# A nanobody against a FixH family protein

The target was a FixH family protein from Cohnella, and the sequence used may represent just one domain of it.

Target sequence: MGSLLKRAIRPMALVAAVGLALWYVYSSRASALPAESSKLDGEYRITVRSPARSAAALEPSRFVVEIADRSGMPASIGRLTLKYWMPGMFCGMFTAEAERTGRAGAYAATVIPVMTGRWVLEARMTIGEKEVVVRHPFEAGRS

The binding site combined strands and loops. The strands supplied Lys83, Tyr84, Phe94 and Thr95, and the loops supplied Leu58, Pro60, Phe90, Cys91, Met93, Glu97, Ile112 and Val114. The binder was a nanobody (VHH) of 113 residues, with three variable loops, CDR1 to CDR3, on a conserved framework.

Starting design: DVQLVESGGGLVQPGGSLRLSCAASESISSRYAWAWYRQGPGEQRELVAVILRSGITVYADSVKGRFTISRDNAKNMVYLLMSNLRPEDTAVYYCNRDPSSPWGQGTQVTVSS

Predicted starting complex, target first:
């Protein structure tokens, strides 16, 4: 390898490394869905969180809805309704029943996605007289 | 491959009831989750009910409270009891364990006065 070839290899290696890094970031972001989705509504933060293990089609998955004020104190809510569907295909709409957890301001819902693919879980609740909606995307894999 | 035979469809008046049956060529019982689907004229296929291996049932909102999925492990049968039928329930009904698996011919349900 002559010195001229070494000088050409360095800049091409840098371009390749940058290209791989950009591809990796793109691939990671394109394939990853957030573990949680949050919405600020006045003094309250509403968070919908996926289970630690990935959801799977035709298996129960536990999602958590949390409502807290700015100081992190749990908030009281009226009605909580959870619905889920696939935005990319028509498979119907489903309702998950919310249950209280042992922690104030936290509710659990058992979601059973009926097909593999991308889903949306919508948490709809009342805080005072106001209706608040948070939508959380998730992926259901094979079971 | 599992072969599926749906039966029990027919013509029924609004408010009527039907029980659909699904027979499979291999054991249905606790090995799989099973589901009923329907496809109306010009519509995409819609899942309406599922029964998990555990026996837990899930219903689409459009049929909750009116339809009941069940299975009989001894007979290798899955059922869909449809009550209080409406014209919008008119469709070909299919059973399947997995939408990637081959479909049966289905059974036609027509709700009309």
């Amino acid at each position: 390898m002559g010195s001229l070839l070494k000088r050409a290899i360095r800049p091409m290696a840098l371009v390749a490394a940058v290209g791989l890094a950009l591809w990796y970031v793109y691939s990671s972001r394109a394939s990853a869905l957030p573990a949680e989705s949050s919405k600020l509504d006045g003094e309250y933060r509403i968070t919908v969180r996926s289970p630690a293990r990935s959801a799977a089609a035709l298996e129960p998955s536990r999602f958590v809805v949390e409502i807290a004020d700015r100081s992190g104190m749990p908030a009281s809510i009226g009605r909580l309704t959870l619905k889920y569907w696939m935005p990319g295909m028509f498979c119907g709409m489903f309702t998950a029943e919310a249950e209280r957890t042992g922690r104030a301001g936290a509710y659990a819902a058992t979601v059973i996605p009926v097909m593999t693919g991308r889903w949306v879980l919508e948490a709809r609740m009342t805080i005072g007289e106001k209706e608040v909606v948070v939508r959380h995307p998730f992926e259901a894999g094979r079971s | 491959d599992v072969q599926l035979v749906e039966s029990g469809g027919g013509l029924v008046q609004p408010g009527g009831s039907l029980r659909l049956s699904c027979a499979a060529s291999e054991s249905i019982s606790s090995r799989y989750a099973w589901a009923w689907y329907r496809q109306g004229p010009g519509e995409q296929r819609e899942l309406v009910a599922v029964i998990l291996r555990s026996g837990i049932t899930v219903y689409a909102d459009s049929v909750k409270g009116r339809f009941t999925i069940s299975r009989d492990n001894a007979k290798n049968m899955v059922y869909l009891l449809m009550s209080n039928l409406r014209p919008e329930d008119t469709a070909v009904y299919y059973c399947n364990r997995d939408p990637s698996s081959p479909w049966g011919q289905g059974t036609q349900v027509t709700v009309s006065s």

All structures and outcomes described here were predicted by a model, and none was measured in an experiment. Residues are numbered sequentially along each chain, not by an antibody scheme.

In the starting complex, the binder's CDR2 residues Val50, Leu52 and Val58 lay across a nonpolar patch formed by target Leu58, Pro60, Phe94, Ile112 and Val114. Binder Ala33 also touched target Leu58, and binder Arg53 formed a salt bridge with target Glu59. From the framework, Glu46, Leu47 and Ala60 packed against the target, while Asp61 made polar contacts with target Lys83, Met93 and Thr95. Each new design was made from the running best and compared with it.

## CDR1 and the CDR2 strand

The first design carried W34Y in CDR1, and computed binding stayed about level. Neither the binder's tryptophan nor the smaller tyrosine made a steady contact with the target, so the exchange of aromatic rings took place outside the interface. Binder Ala33, next door, lost its contact with target Leu58 at no evident cost. The starting design remained the running best.

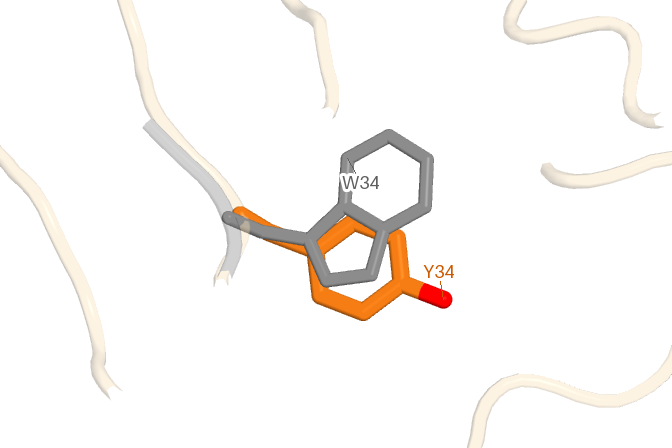
W34Y is shown with the old side chain in gray and the new one in orange; target residues, blue in these close-ups, are too distant to be drawn here. The close-ups each come from a single predicted structure, whose polar contacts are dashed; a bond that most other predictions lack is treated as absent in the text.

V58M, in CDR2, brought a large predicted loss. Binder Val58 had rested against target Phe94 and Ile112, but with methionine there the model could not place the nanobody with confidence. Both side chains are nonpolar, so shape was the likelier problem: methionine is long and flexible, and it may not have fitted where the compact valine did. The substitution was dropped.

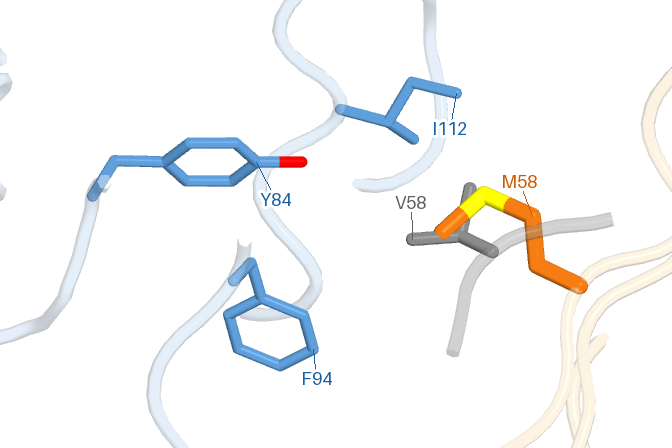
V58M is shown with target Tyr84, Phe94 and Ile112.

With S30D in CDR1, predicted affinity was essentially unchanged. Binder Ser30 had no lasting contact with the target, and the aspartate found no partner for its negative charge. Binder Val50 slipped off target Leu58, apparently without consequence. The design was not kept.

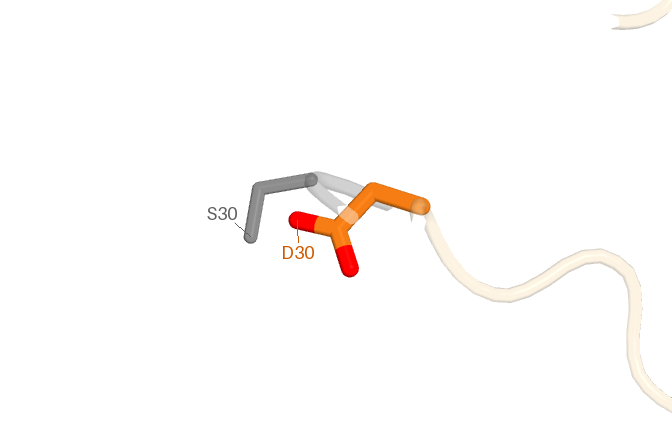
S30D is shown with no target residue near enough to draw.

The design with V58L was expected to be a much weaker binder. In place of the valine's packing against target Phe94 and Ile112, there was no reliable model of the complex. Leucine is only one carbon larger, but it branches farther from the backbone and so puts its bulk in a different place. Hydrophobicity alone did not seem to satisfy this position, and the starting design stayed the running best.

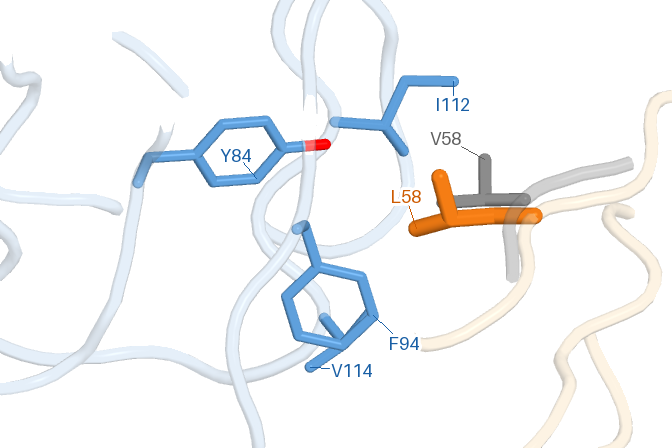
V58L is shown among target Tyr84, Phe94, Ile112 and Val114.

## CDR2 and the surface around target Ile112

L52I+P99V paired a CDR2 substitution with one in CDR3, and computed binding went up. Binder Ile52 covered the same target residues that the leucine had: Leu58, Pro60 and Ile112. Binder Pro99 had only grazed target Met115, and the valine instead brushed target Leu58 and Val114. Elsewhere, binder Lys64 gained a hydrogen bond to the backbone of target Thr95, while binder Val50 lost touch with target Leu58.

Isoleucine may have suited the nonpolar patch better, or removing the proline may have let CDR3 settle differently. Because the substitutions came together, neither could be given the credit. Both were carried forward in the new running best.

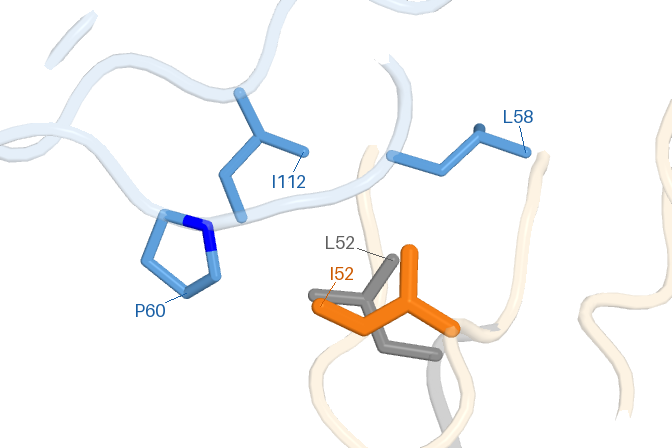
L52I is shown against target Leu58, Pro60 and Ile112.

T57P, in CDR2, was expected to enhance affinity. Neither threonine nor proline at this binder position made steady contact with the target. Binder Val50 regained target Leu58, and binder Glu46 let go of target Phe90, an exchange that did not clearly explain the result. Proline restricts the backbone, so one possibility is that it steadied the stretch between binder Ile56 and Val58, both of which faced target Ile112. This design became the running best.

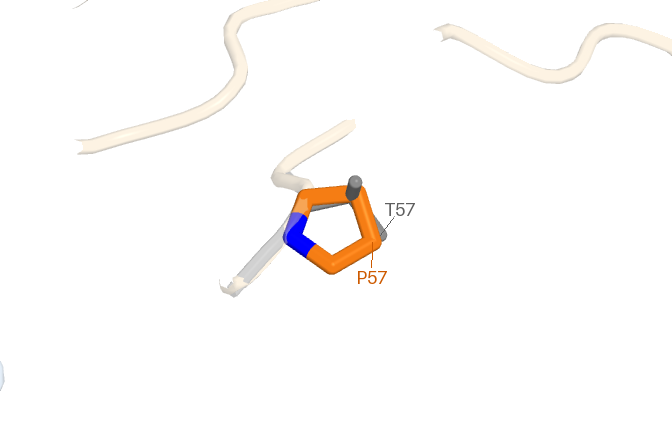
T57P is shown without target residues, as none lies close enough.

Computed binding fell sharply with V58Q. The binder's glutamine kept the valine's contact with target Ile112 and made a hydrogen bond to target Tyr84, but it no longer packed against target Phe94. Target Leu58 also changed partners, from binder Val50 to Ala33. A new hydrogen bond need not be a net benefit, since polar groups must give up water to form it. Here the longer, polar side chain probably fitted too poorly to replace the valine's nonpolar packing, and it was discarded.

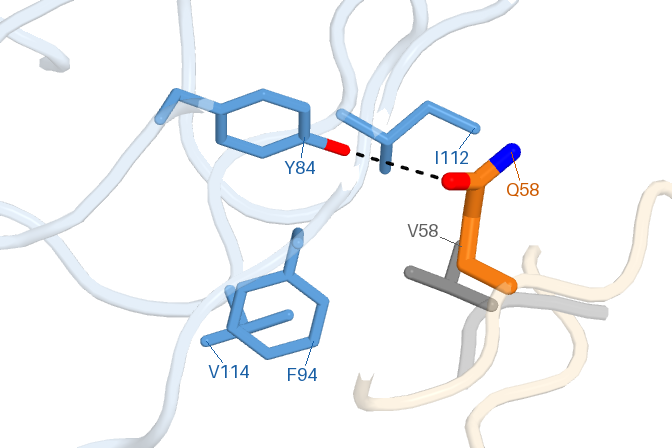
V58Q is shown with target Tyr84, Phe94, Ile112 and Val114.

The CDR2 pair I56Q+V58I gave a large predicted loss. Binder Ile56 had packed against target Ile112, which the glutamine only skimmed. Binder Ile58 retained the valine's contacts with target Phe94 and Ile112, while the salt bridge that the running best made between binder Lys64 and target Glu97 disappeared. Lost nonpolar cover at position 56 and added bulk at position 58 were both plausible causes, and this design alone could not separate them. Neither substitution was kept.

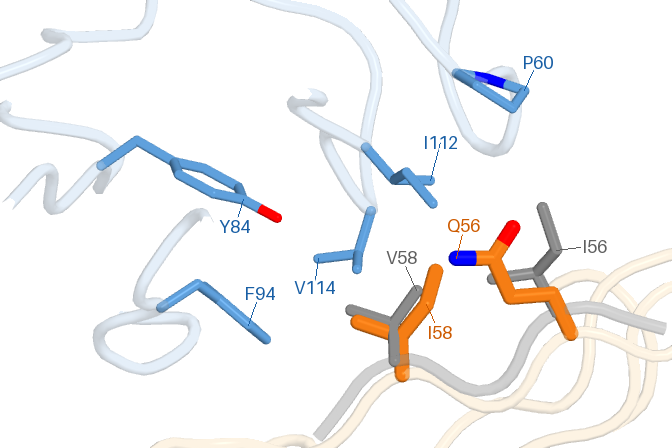
I56Q+V58I is shown with target Pro60, Tyr84, Phe94, Ile112 and Val114.

## Around target Leu58 and Phe94

D98I, in CDR3, made little difference to predicted affinity. Binder Asp98 had held no steady contact, whereas the isoleucine packed against target Leu58. Binder Ala33 also reached that leucine, and binder Val50 traded it for target Val114. The new nonpolar contacts looked chemically sensible, but they may have mostly redistributed packing around a residue that was already covered. The running best did not change.

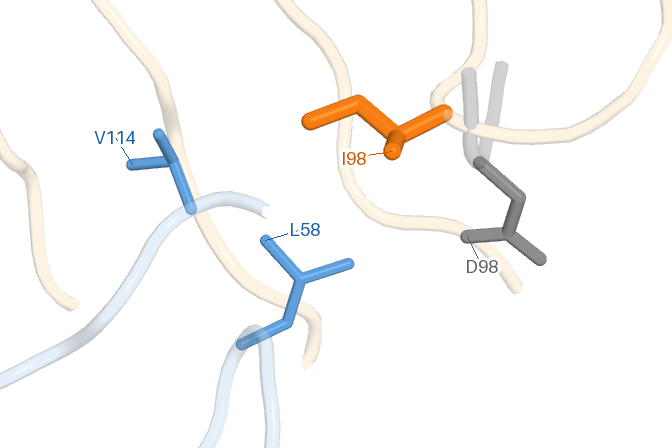
D98I is shown beside target Leu58 and Val114.

On its own, V58I was expected to reduce affinity greatly. The binder's isoleucine touched target Phe94 and Ile112, as valine had, and reached target Val114 as well, so the contacts did not account for the loss. Isoleucine is valine with one extra carbon, and in a snug space that carbon could have pushed the surrounding surfaces out of register. This substitution was therefore enough to cause a large predicted loss without I56Q. Valine stayed in place.

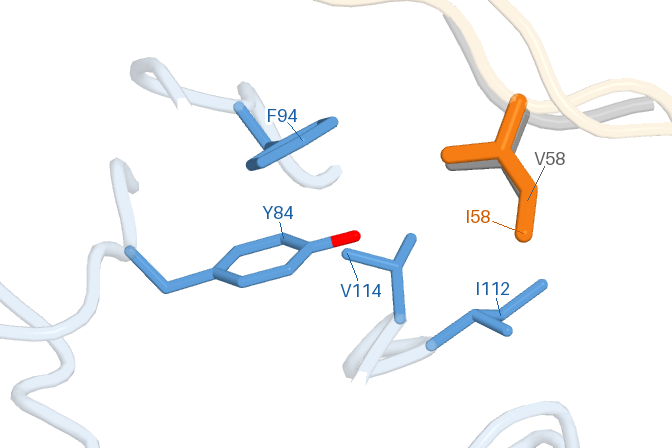
V58I is shown among target Tyr84, Phe94, Ile112 and Val114.

The design with Y59M, in CDR2, was predicted to bind about as well as the running best. Binder Tyr59 had made only glancing contact with target Phe94, and methionine did the same, while binder Glu46 regained target Phe90. Side chains alternate in direction along a strand, which may be why this position tolerated a change when its neighbor at 58 did not. The substitution was not carried forward.

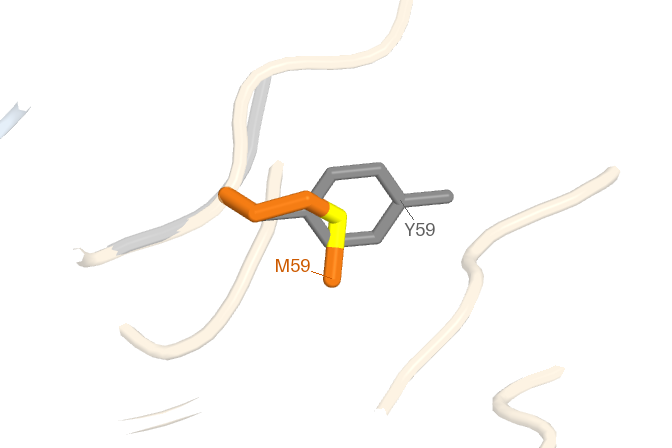
Y59M is shown with no target residue within drawing range.

## Binder Arg53 and nearby CDR positions

A33W+R53N, spanning CDR1 and CDR2, produced a steep drop in computed binding. In the running best, binder Ala33 sat just within reach of target Leu58, and binder Arg53 paired with target Glu59. The new design had no dependable bound arrangement. Tryptophan may have been too large for the alanine's space, and the short, neutral asparagine could not form a salt bridge. Either or both could have been responsible, and the pair was set aside.

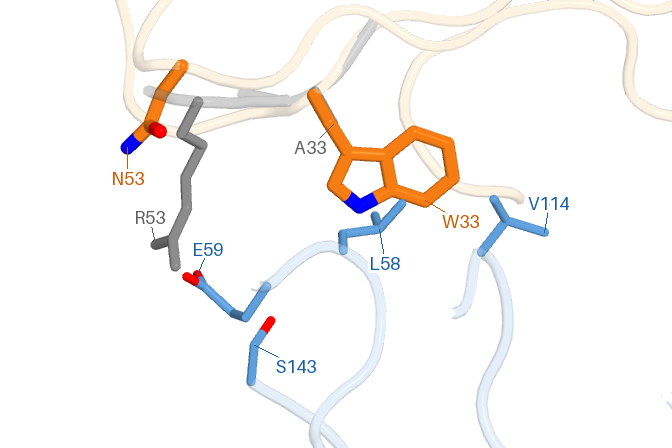
A33W+R53N, laid onto the earlier design's pose, is shown with target Leu58, Glu59, Val114 and Ser143.

R53L+V58T, both in CDR2, was expected to make a far weaker binder. The original residues had supplied the salt bridge to target Glu59 and the packing on target Phe94 and Ile112, and without them the model settled on no convincing complex. Leucine removed the positive charge. Threonine kept valine's shape but put a hydroxyl where a methyl had faced nonpolar neighbors. The two effects could not be told apart, and the running best was retained.

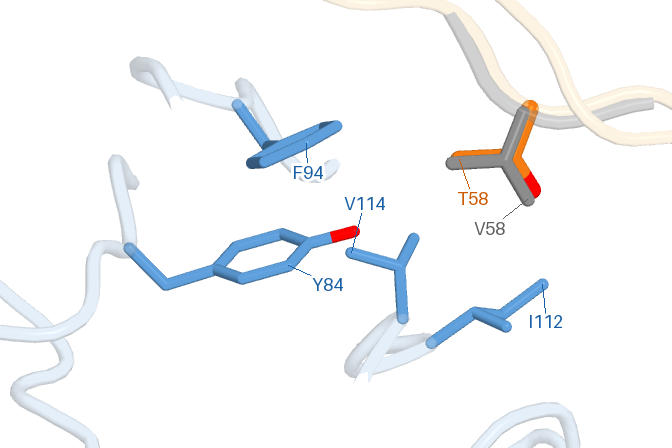
V58T, laid onto the earlier design's pose, is shown with target Tyr84, Phe94, Ile112 and Val114.

For V58Y, the result was a large predicted loss. The binder's valine had fitted against target Phe94 and Ile112, whereas the tyrosine design could not be positioned reliably. An aromatic ring might seem a natural partner for target Phe94, but stacking needs room, and this space appeared to have little to spare. The design was dropped.

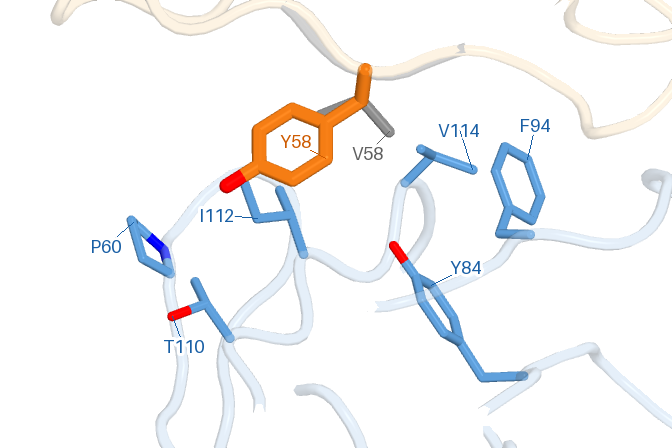
V58Y, laid onto the earlier design's pose, is shown with nearby target residues including Tyr84, Phe94, Ile112 and Val114.

## CDR3 and the CDR2 turn

S100N, in CDR3, gave a predicted gain. Neither the binder's serine nor the asparagine touched the target steadily. However, binder Asp98 now packed against target Leu58, and binder Ala60 recovered the contact with target Phe94 seen in the starting design. The effect was presumably indirect: asparagine readily adopts turn conformations and may have adjusted how CDR3 sat. The substitution was kept, making this design the running best.

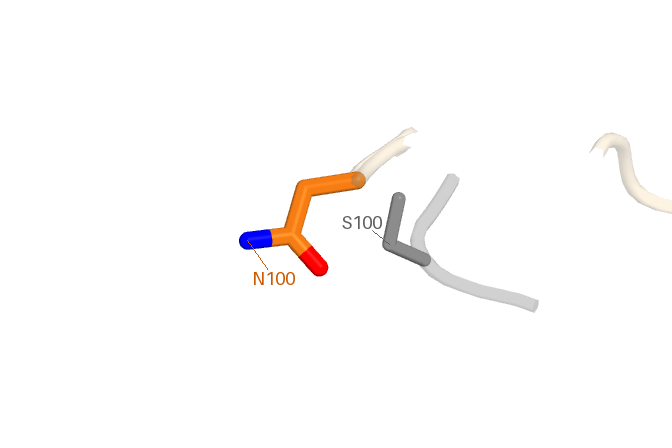
S100N is shown with no target residue close enough to appear.

With I52E+Y59F in CDR2, computed binding went down by a wide margin. Binder Ile52 had covered target Leu58, Pro60 and Ile112, and binder Tyr59 had only brushed target Phe94. No trustworthy complex emerged for the new design. Glutamate was the likelier cause, since burying a charge on a nonpolar patch is costly and position 59 had already accepted methionine, but it was not tested alone. Both substitutions were discarded.

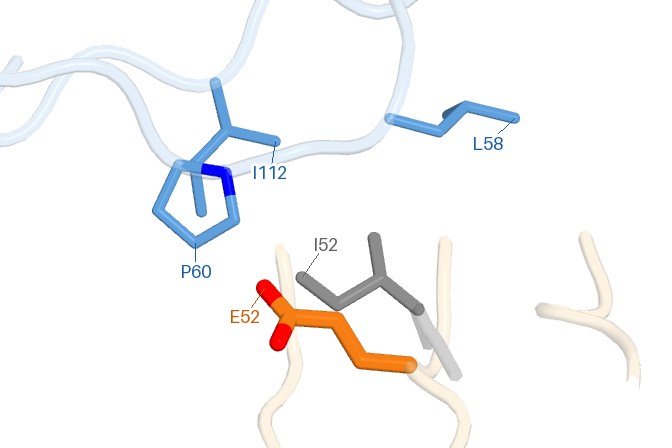
I52E, laid onto the earlier design's pose, is shown against target Leu58, Pro60 and Ile112.

I52R+Y59Q was expected to reduce affinity severely. Again, the isoleucine's packing and the tyrosine's light touch gave way to an uncertain placement of the nanobody. Arginine might in principle have reached target Glu59, but it also brought a long, charged side chain to target Leu58, Pro60 and Ile112. Both charges had now accompanied a large predicted loss, suggesting a need for nonpolar character at binder position 52, although the changes at 59 could have contributed. The running best stood.

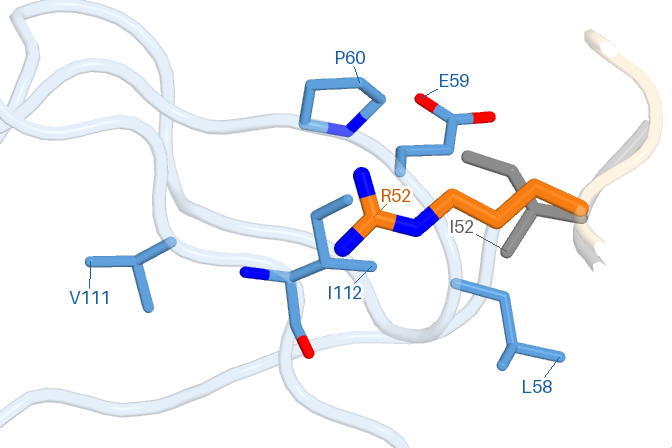
I52R, laid onto the earlier design's pose, is shown with target Leu58, Glu59, Pro60, Val111 and Ile112.

The design carrying I56N, in CDR2, was expected to be a much weaker binder. Binder Ile56 had packed against target Ile112, but the asparagine made no steady contact, and binder Asp98 also lost target Leu58. A short, polar side chain probably left part of the nonpolar patch uncovered, a reading consistent with the weakened contact seen for glutamine at this position. The substitution was not kept.

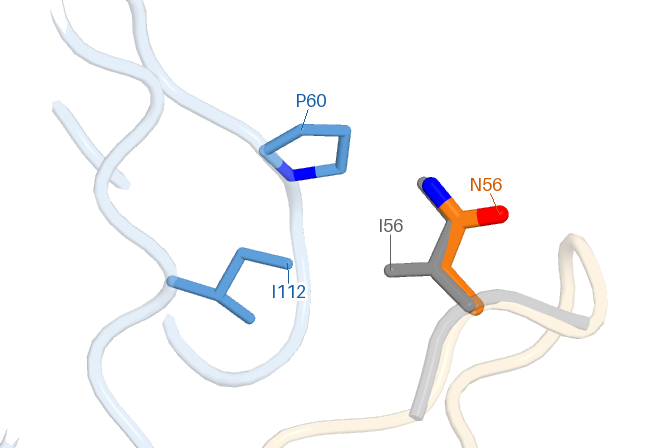
I56N is shown near target Pro60 and Ile112.

## The whole interface

The overall best design carried L52I+T57P+P99V+S100N. It showed a large predicted gain over the starting design, and its interface was modelled with confidence.

Final design: DVQLVESGGGLVQPGGSLRLSCAASESISSRYAWAWYRQGPGEQRELVAVIIRSGIPVYADSVKGRFTISRDNAKNMVYLLMSNLRPEDTAVYYCNRDVNSPWGQGTQVTVSS

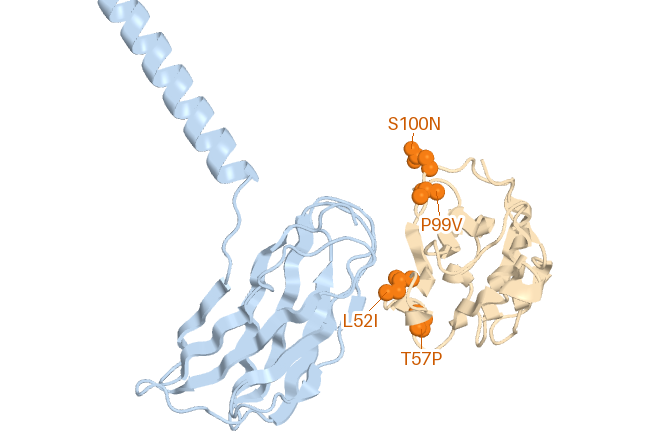
The whole final complex is shown with the target in pale blue, the binder in pale orange, and the side chains that differ from the start as orange spheres.

For this target, the predictions favored closely fitted aliphatic side chains in CDR2. Binder Val58, against target Phe94 and Ile112, was the strictest position tested: every larger replacement brought a large predicted loss, and threonine did so in combination with R53L. Binder position 52 suited isoleucine or leucine over target Leu58, Pro60 and Ile112, and position 56 suited isoleucine against target Ile112. Binder Val50 and Asp98 added packing on target Leu58.

The framework supplied the rest of the interface, although none of these positions was varied. Binder Leu47 packed on target Phe94 and Val114, Ala60 on target Phe94, and Glu46 on target Phe90. Binder Asp61 formed a salt bridge with target Lys83 and hydrogen bonds with target Met93 and Thr95, while binder Lys64 bonded to the backbone of target Thr95 and paired with target Glu97.

Beyond the direct contacts, the predictions favored Pro57 and Asn100 in the binder, perhaps for their effect on backbone shape, along with Val99 as introduced with Ile52. They supported keeping Arg53 only tentatively, because it was never replaced alone and its salt bridge was not among the final design's steady contacts. Above all, they argued against extra bulk at binder position 58, polar side chains at 56 and, less certainly, charge at 52.